# Designing an antibody Fv against a DeoR family regulator

The target was a DeoR family transcriptional regulator from Enterobacteriaceae, possibly a single domain of it.

Target sequence: MAKPSTSLLKRRLDIAEIVRKNGEIKVDDLAEMLAVSGVTIRNDLNYLEQQGYLKRSFGVAIYTAQAGAPV

Starting Fv, with VH and VL each numbered sequentially: VH: EVQLVESGPGLVQPSQSLSITCTVSGFSSTSSLDHWVRQSPGKGLEWLGVILNGGRTMYNAAFISRLSITKDNSKSQVFFKMNSLQPNDTAVYYCDRIELSPKIKNYWGQGTLVTVSA VL: DVLMTQSPLSLPVSLGDQASISCRSSQTLVEDDGVVFLEWYLQKPGQSPKLLIYKASNRLYGVPDRFSGSGSGTDFTLKISRVEAEDLGVYYCFQELKTSGTFGGGTKLEIK

Structure prediction before any mutation:
């Protein structure tokens, strides 16, 4: 697999921490907070969901209780 | 094993409020969603709203002005309140839980019939 | 608001038949990343509903592999390859794309 860029990795780590701290956050609010497009935020969240950090339901990113999510 | 039991009043007078408690037994530390769904006699399912593990709520737009869903995690209870009931609100009311991890699991209560007198 | 239309309303079958149940949404249930926000539920006679399939095609644990979900965009199908008596009841599709959910009107699977 190709490695993500440093800025992409940082953004995704920031998203994971925001979701963890809030427990859950609307996808659209997250996109607005980070000043990114809806497509960008959904791709980031899909990546994080595949890694086990969160799940999406009802337009909300929901932190899962799996600390140290698999890579 | 996770079990859900709805506890409600059975009979409600017109214009009064409905309160139903969903009691969740069995331990789970996973993130979950708790939905409220109703079914009028002989009719299909109608989604009313959801409360997420962290307390965020989403409501069916048709009910948002008179519906409130809350929870008390220390008692493992989810609360449903609907105001201004009318006879066409007569239905079986269900709580249902979706556990999100590690696997998706779904649990429903048996439902509680609420009748709004004419 | 997302409208969900199911067909047929009633589907009479013989045991062992293949059954096919259709669900159509008024707008796409697929996000830009390809994720599909559609579920299928079964309510057996006298029972509470239960979730069978999530994300259009993923069976829950314990759901027999004779159940398969498919579709994308606005058109979705639930197929049962060989109907058994325990499969009888009303099937509902459900969407959760945005901040609200919507059930379809239901399809009753019943014996001819």
């Amino acid at each position: 697999m190709a490695k993500p860029s440093t800025s992409l990795l940082k953004r995704r780590l920031d998203i994971a921490e925001i979701v963890r701290k809030n427990g859950e956050i609307k996808v659209d609010d997250l996109a607005e907070m980070l000043a990114v497009s809806g497509v960008t935020i959904r791709n980031d969240l899909n990546y994080l969901e595949q890694q086990g950090y969160l799940k999406r339901s009802f337009g909300v990113a929901i932190y899962t209780a799996q600390a140290g999510a698999p890579v | 094993e996770v079990q859900l039991v709805e506890s409600g009043p059975g009979l409600v007078q017109p214009s009064q409020s409905l309160s139903i408690t969903c009691t969740v037994s069995g331990f789970s530390s996973t993130s979950s969603l708790d939905h409220w769904v109703r079914q009028s006699p002989g009719k299909g399912l109608e989604w009313l709203g959801v409360i997420l593990n962290g307390g965020r709520t989403m409501y069916n737009a048709a009910f948002i002005s008179r519906l409130s869903i809350t929870k008390d995690n220390s008692k493992s209870q989810v609360f449903f309140k609907m105001n201004s009931l009318q006879p066409n609100d007569t239905a079986v009311y269900y709580c249902d839980r979706i556990e999100l991890s590690p696997k998706i699991k779904n649990y429903w209560g048996q439902g509680t019939l609420v009748t709004v007198s004419a | 608001d997302v409208l969900m239309t199911q067909s047929p309303l009633s589907l009479p079958v013989s045991l062992g038949d293949q059954a096919s149940i259709s669900c159509r949404s008024s707008q796409t249930l697929v996000e830009d990343d390809g994720v599909v926000f559609l579920e299928w539920y079964l309510q057996k006679p006298g029972q509470s509903p239960k979730l069978l399939i999530y994300k259009a095609s993923n069976r829950l644990y314990g759901v027999p592999d004779r159940f398969s979900g498919s579709g994308s965009g606005t058109d979705f199908t639930l197929k049962i390859s060989r109907v058994e008596a325990e499969d009888l009841g009303v099937y509902y599709c459900f969407q959760e794309l945005k901040t609200s959910g919507t059930f379809g009107g239901g399809t009753k699977l019943e014996i001819k």

All structures and binding outcomes here were predicted by computer, and none came from an experiment.

## The heavy-chain loops and CDR-L3

The first candidate carried VH G54A in CDR-H2, and predicted affinity increased. The starting Fv could not be placed reliably on the target, whereas VH A54 rested against target G23 and E24, with a backbone hydrogen bond to the latter. The added methyl may have supplied packing or steadied the loop. This candidate became the reference, the design on which further mutations were made and judged.

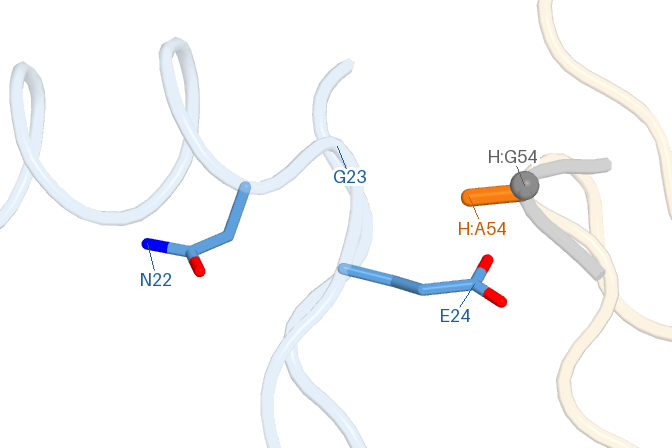
VH G54A beside target N22, G23 and E24, with the old residue gray, the new one orange and the target blue. The close-ups each come from a single predicted structure, whose polar contacts are dashed; only those that persist from model to model count as bonds in the text.

VL E96N, in CDR-L3, left predicted affinity about the same and was not kept. Asparagine preserved the hydrogen bond to target S57 and the packing against target F58, suggesting that the charge was dispensable. It added a backbone bond with that phenylalanine, which lost its contact with VH M58.

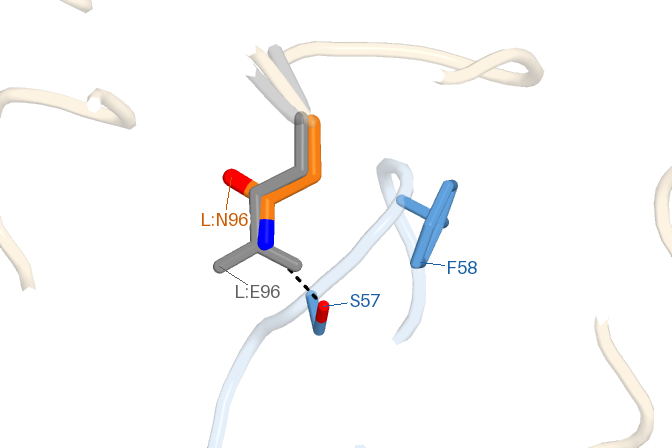
VL E96N with target S57 and F58.

Pairing VH N53Y with VH S101D gave a candidate inferior by the score. In the reference, the VH N53 backbone bonded to target E24, and VH S101 in CDR-H3 lay against target T64. The new model had no dependable binding orientation, and neither mutation could be singled out.

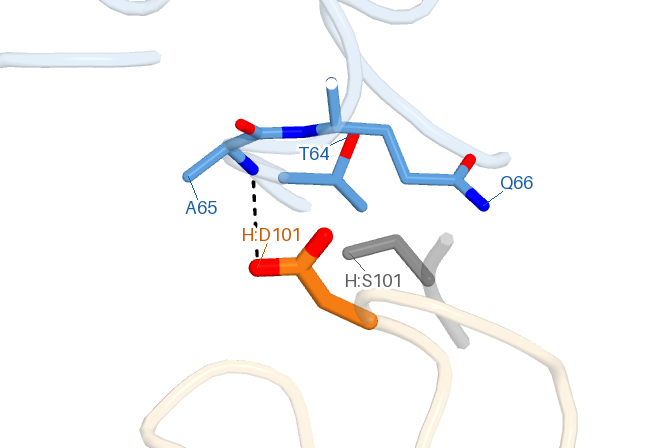
VH S101D near target T64, A65 and Q66.

With VH S101Q alone, predicted affinity decreased. Glutamine packed against target T64 as serine had. VH M58 lost its contact with target F58, but that had been tolerated before, so the contacts did not explain the result.

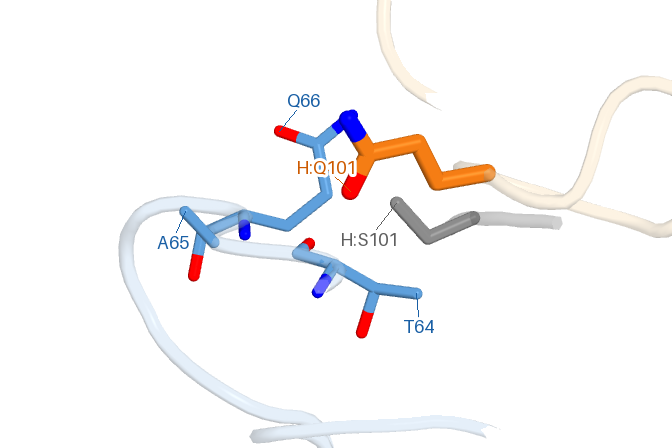
VH S101Q near target T64, A65 and Q66.

The combination of VH A54N, VH G55Y and VL E96L was far inferior by the score and yielded no reliable complex. Both VH positions had offered backbone hydrogen bonds to target E24, and larger side chains may have distorted that turn. Leucine also lacked a polar group to replace the bond from VL E96 to target S57.

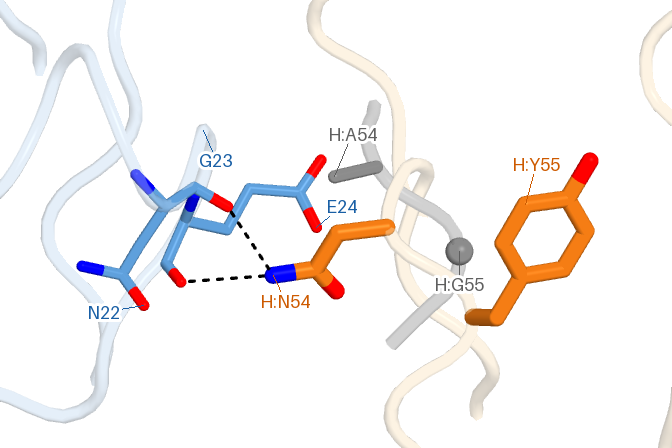
VH A54N and VH G55Y beside target N22, G23 and E24.

## CDR-L2 and the CDR3 loops

Predicted affinity increased with VL K55R in CDR-L2, and this became the reference. Arginine retained the salt bridge to target E49 and added a hydrogen bond to the backbone of target R56. Its broad guanidinium group probably served both partners more easily than the amine of lysine could.

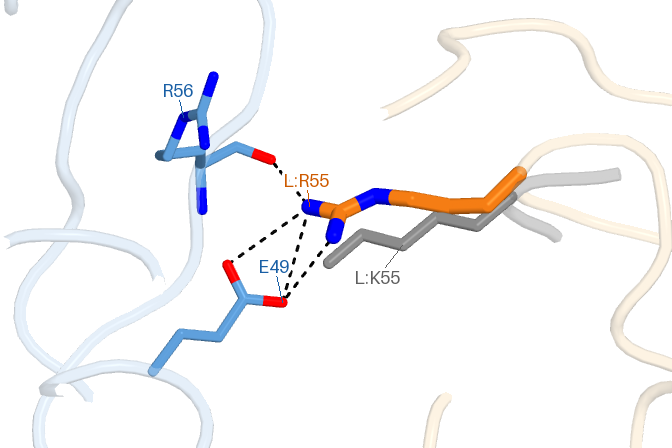
VL K55R with target E49 and R56.

A candidate joining VH P102I and VL T99D was superior by the score, and both were carried forward. Proline had only grazed target Q66, while isoleucine made a backbone hydrogen bond to target K55, perhaps because removing proline freed the main chain. VL position 99 remained at the margin of target F58. Elsewhere, VL K98 gained a salt bridge to target D28, and VH L33 lost its packing against target F58 and I62. The credit could not be divided between the mutations.

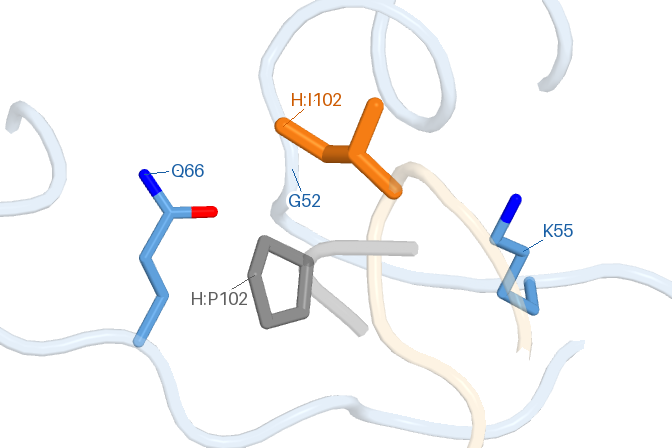
VH P102I near target G52, K55 and Q66, with the old binder overlaid on the new pose.

## CDR-L1 and CDR-H2

VH V50A together with VL D32N decreased predicted affinity. Alanine still reached target F58, asparagine still met target V39, and VH R56 gained contact with target V60. However, the salt bridge from VL D32 to target R42 disappeared, a plausible cause that this pair did not isolate.

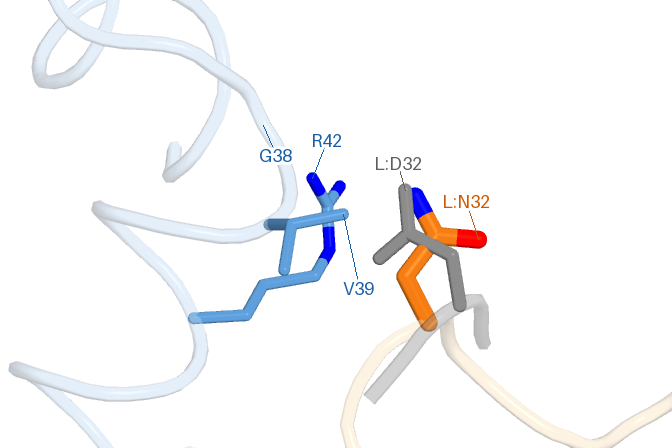
VL D32N beside target G38, V39 and R42.

When VH L52I, VH R56G and VL V35T were combined, predicted affinity decreased sharply, and the Fv could not be placed with confidence. VH L52 had nestled against target E24, V60 and I62, and VH R56 had held target E24 through packing and a backbone bond. VL V35 had merely brushed the target, so the CDR-H2 mutations seemed the likelier causes.

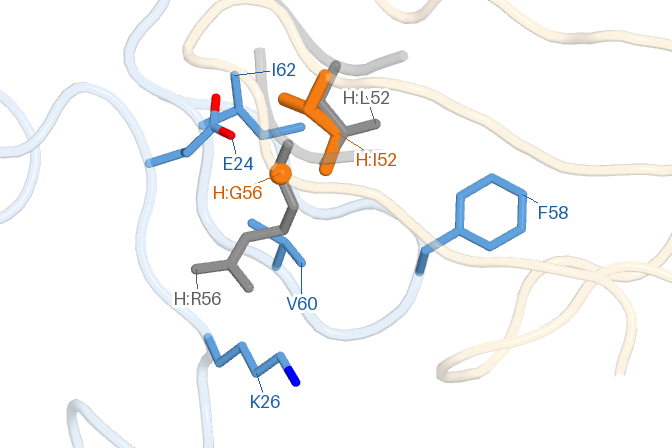
VH L52I and VH R56G with target E24, K26, F58, V60 and I62.

VL D33N was roughly level with the reference by the score and was not adopted. It gave up packing against target R42, a hydrogen bond to target N46 and a salt bridge to target R56. VL E31 switched its salt bridge from target R42 to target R56, which may have compensated. Among other shifts, VL E96 gained a bond to the backbone of target F58, while VL L97 lost its backbone bond with target G59.

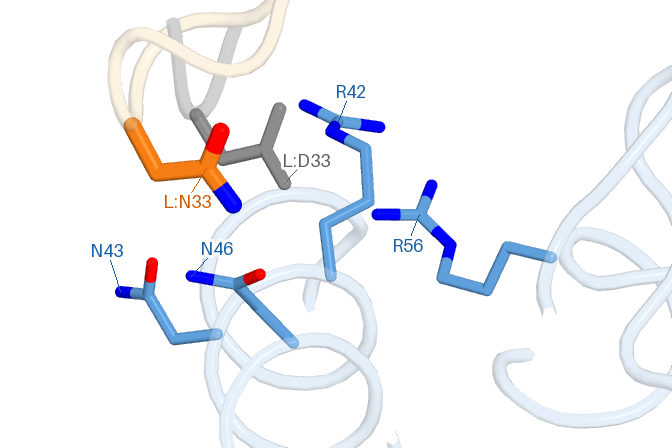
VL D33N among target R42, N43, N46 and R56.

## Around target K55 to G59

VH I104Y made little difference to predicted affinity, so the reference stood. The larger tyrosine packed against target K55, which isoleucine had scarcely reached. VH R56 also met target V60, but the bond between VL L97 and target G59 was lost, possibly offsetting these gains.

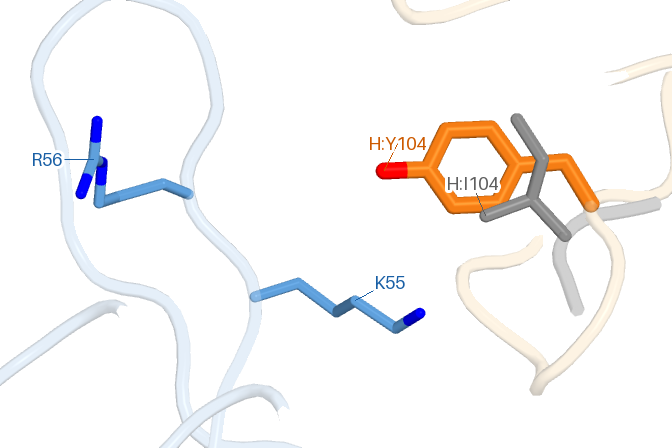
VH I104Y beside target K55 and R56.

The candidate bearing VH A54G, VL R55K and VL L97F was far inferior by the score. The reversions undid earlier gains, removing the packing against target G23 and E24 and the bond to the backbone of target R56. Phenylalanine found no stable contact where leucine had bonded to target G59. VH R56 also stopped packing against target E24, and VL K98 lost its bridge to target D28.

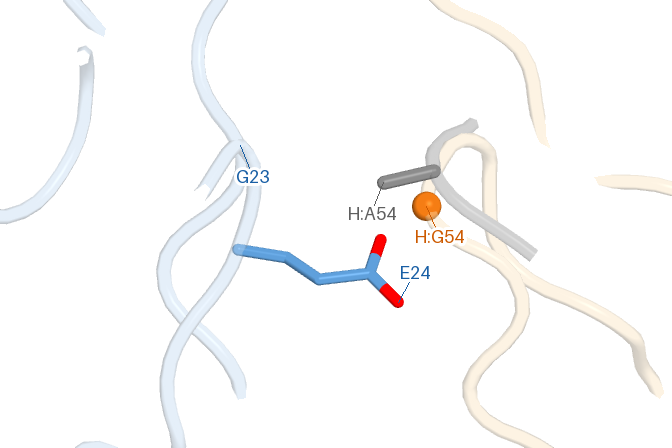
VH A54G beside target G23 and E24.

VL E96N, tried on this newer reference, again left predicted affinity essentially unchanged and was set aside. Both residues hydrogen-bonded to target S57 and engaged target F58 through backbone bonding and packing. A polar group therefore seemed sufficient here.

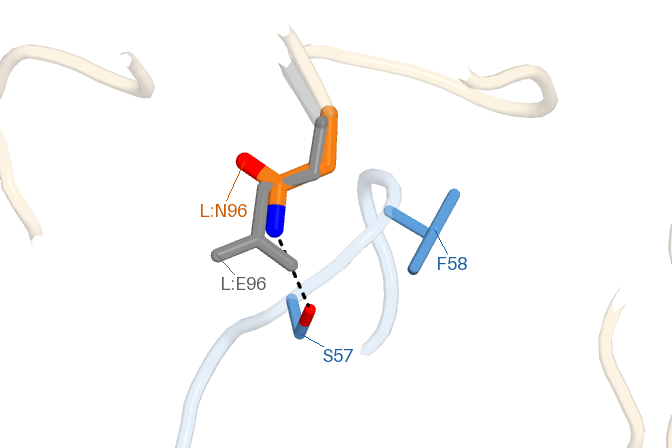
VL E96N next to target S57 and F58.

Together, VH S101Y, VH I104Y and VL S100A increased predicted affinity, and all entered the reference. VH Y101 lost the backbone bond that serine had by then formed with target K55, while VH Y104 packed against that lysine. VL position 100 only skimmed target F58 before and after, but neighbouring VL D99 gained a backbone bond with it. VH R56 also reached target V60. Since VH I104Y alone had been neutral, the gain probably required at least one of the other mutations.

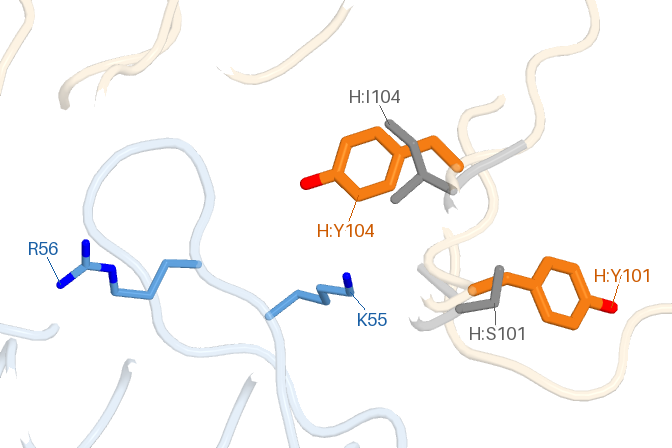
VH S101Y and VH I104Y with target K55 and R56.

VL D99I brought a large decrease in predicted affinity. Its backbone bond with target F58 gave way to a glancing contact, VL L97 lost its bond with target G59, and VH R56 sat close to target K26, another positive charge. The branched, nonpolar isoleucine may have disturbed the shape of CDR-L3 that aligned its backbone with the target's.

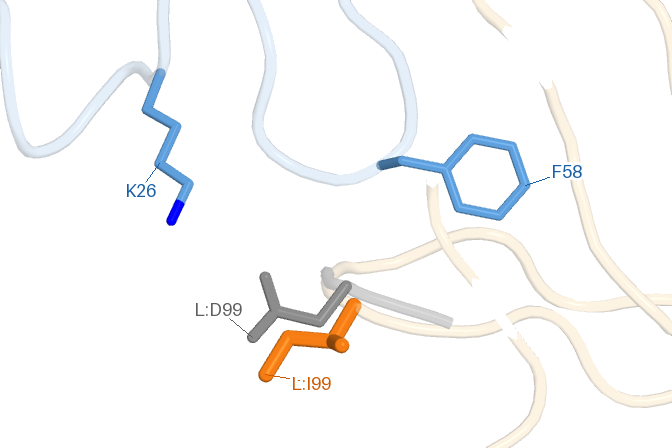
VL D99I with target K26 and F58.

## The CDR1 loops and CDR-L3

VH S31F combined with VL E96Q proved far inferior by the score. Phenylalanine spread across target Y63, T64 and A65 but sacrificed serine's hydrogen bond to the backbone of target Y63. Glutamine kept the bond to target S57 yet lost the backbone bond with target F58. Packing between VH R56 and target K26 also became a close approach of like charges. The extra nonpolar contact apparently did not repay these losses.

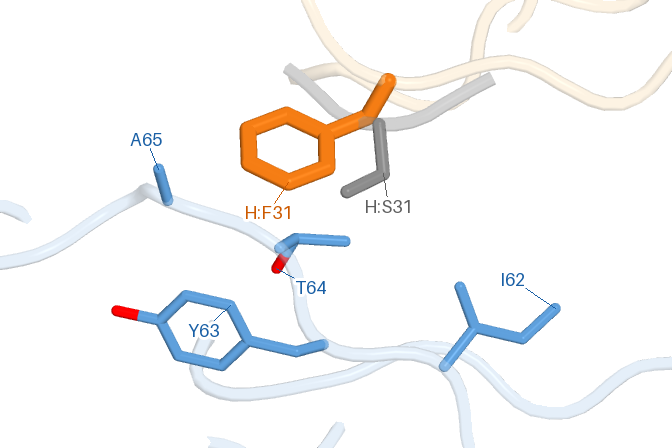
VH S31F near target I62, Y63, T64 and A65.

With VL D32N and VL F37Y, predicted affinity decreased steeply. Asparagine again kept contact with target V39 while forfeiting the salt bridge to target R42. Tyrosine hydrogen-bonded to target R56 where phenylalanine had packed, and VL L97 and VL D99 lost their backbone bonds to the target. Either mutation could have contributed.

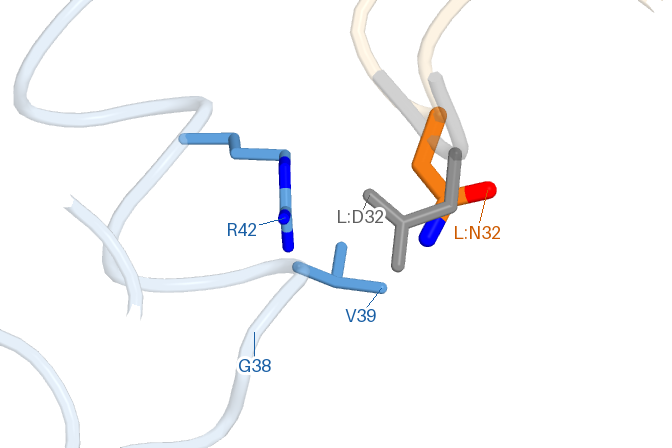
VL D32N next to target G38, V39 and R42.

## The whole interface

The best design carried VH G54A, S101Y, P102I and I104Y, with VL K55R, T99D and S100A. It was far superior to the start by the score, although its interface was predicted with only moderate confidence.

Final Fv: VH: EVQLVESGPGLVQPSQSLSITCTVSGFSSTSSLDHWVRQSPGKGLEWLGVILNAGRTMYNAAFISRLSITKDNSKSQVFFKMNSLQPNDTAVYYCDRIELYIKYKNYWGQGTLVTVSA VL: DVLMTQSPLSLPVSLGDQASISCRSSQTLVEDDGVVFLEWYLQKPGQSPKLLIYRASNRLYGVPDRFSGSGSGTDFTLKISRVEAEDLGVYYCFQELKDAGTFGGGTKLEIK

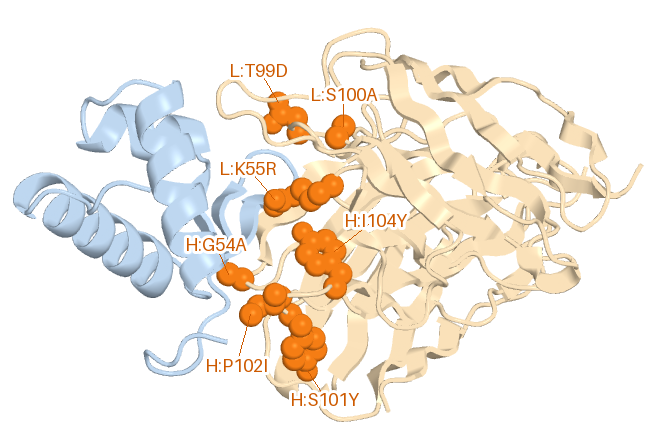
The final complex, with the target pale blue, the binder pale orange and side chains that differ from the start as orange spheres.

The predictions favored a binder that surrounded target F58 with aromatic and nonpolar side chains, here VH H35, W47, V50 and M58 and VL F94. VH L52 covered target V60 and I62, and VH L100 lay against target K55, I62 and T64. Backbone fit also appeared central. VH residues 53 to 56 bonded to target E24, with alanine preferred over glycine at VH 54, while VL E96, L97 and D99 paired with the backbone of target F58 and G59. Glutamate or asparagine served equally at VL 96.

Around this core, the models favored complementary charges: acidic VL E31 and D32 facing target R42, an acidic CDR-L1 residue for target R56, VL K98 facing target D28, and arginine rather than lysine at VL 55 facing target E49.

The clearest mutations to avoid, by prediction, were VL D99I and VH S101Q. Bulky residues in the CDR-H2 turn, loss of the VL D32 charge and replacement of the small, polar VH S31 were also disfavored, though only in combination with other mutations.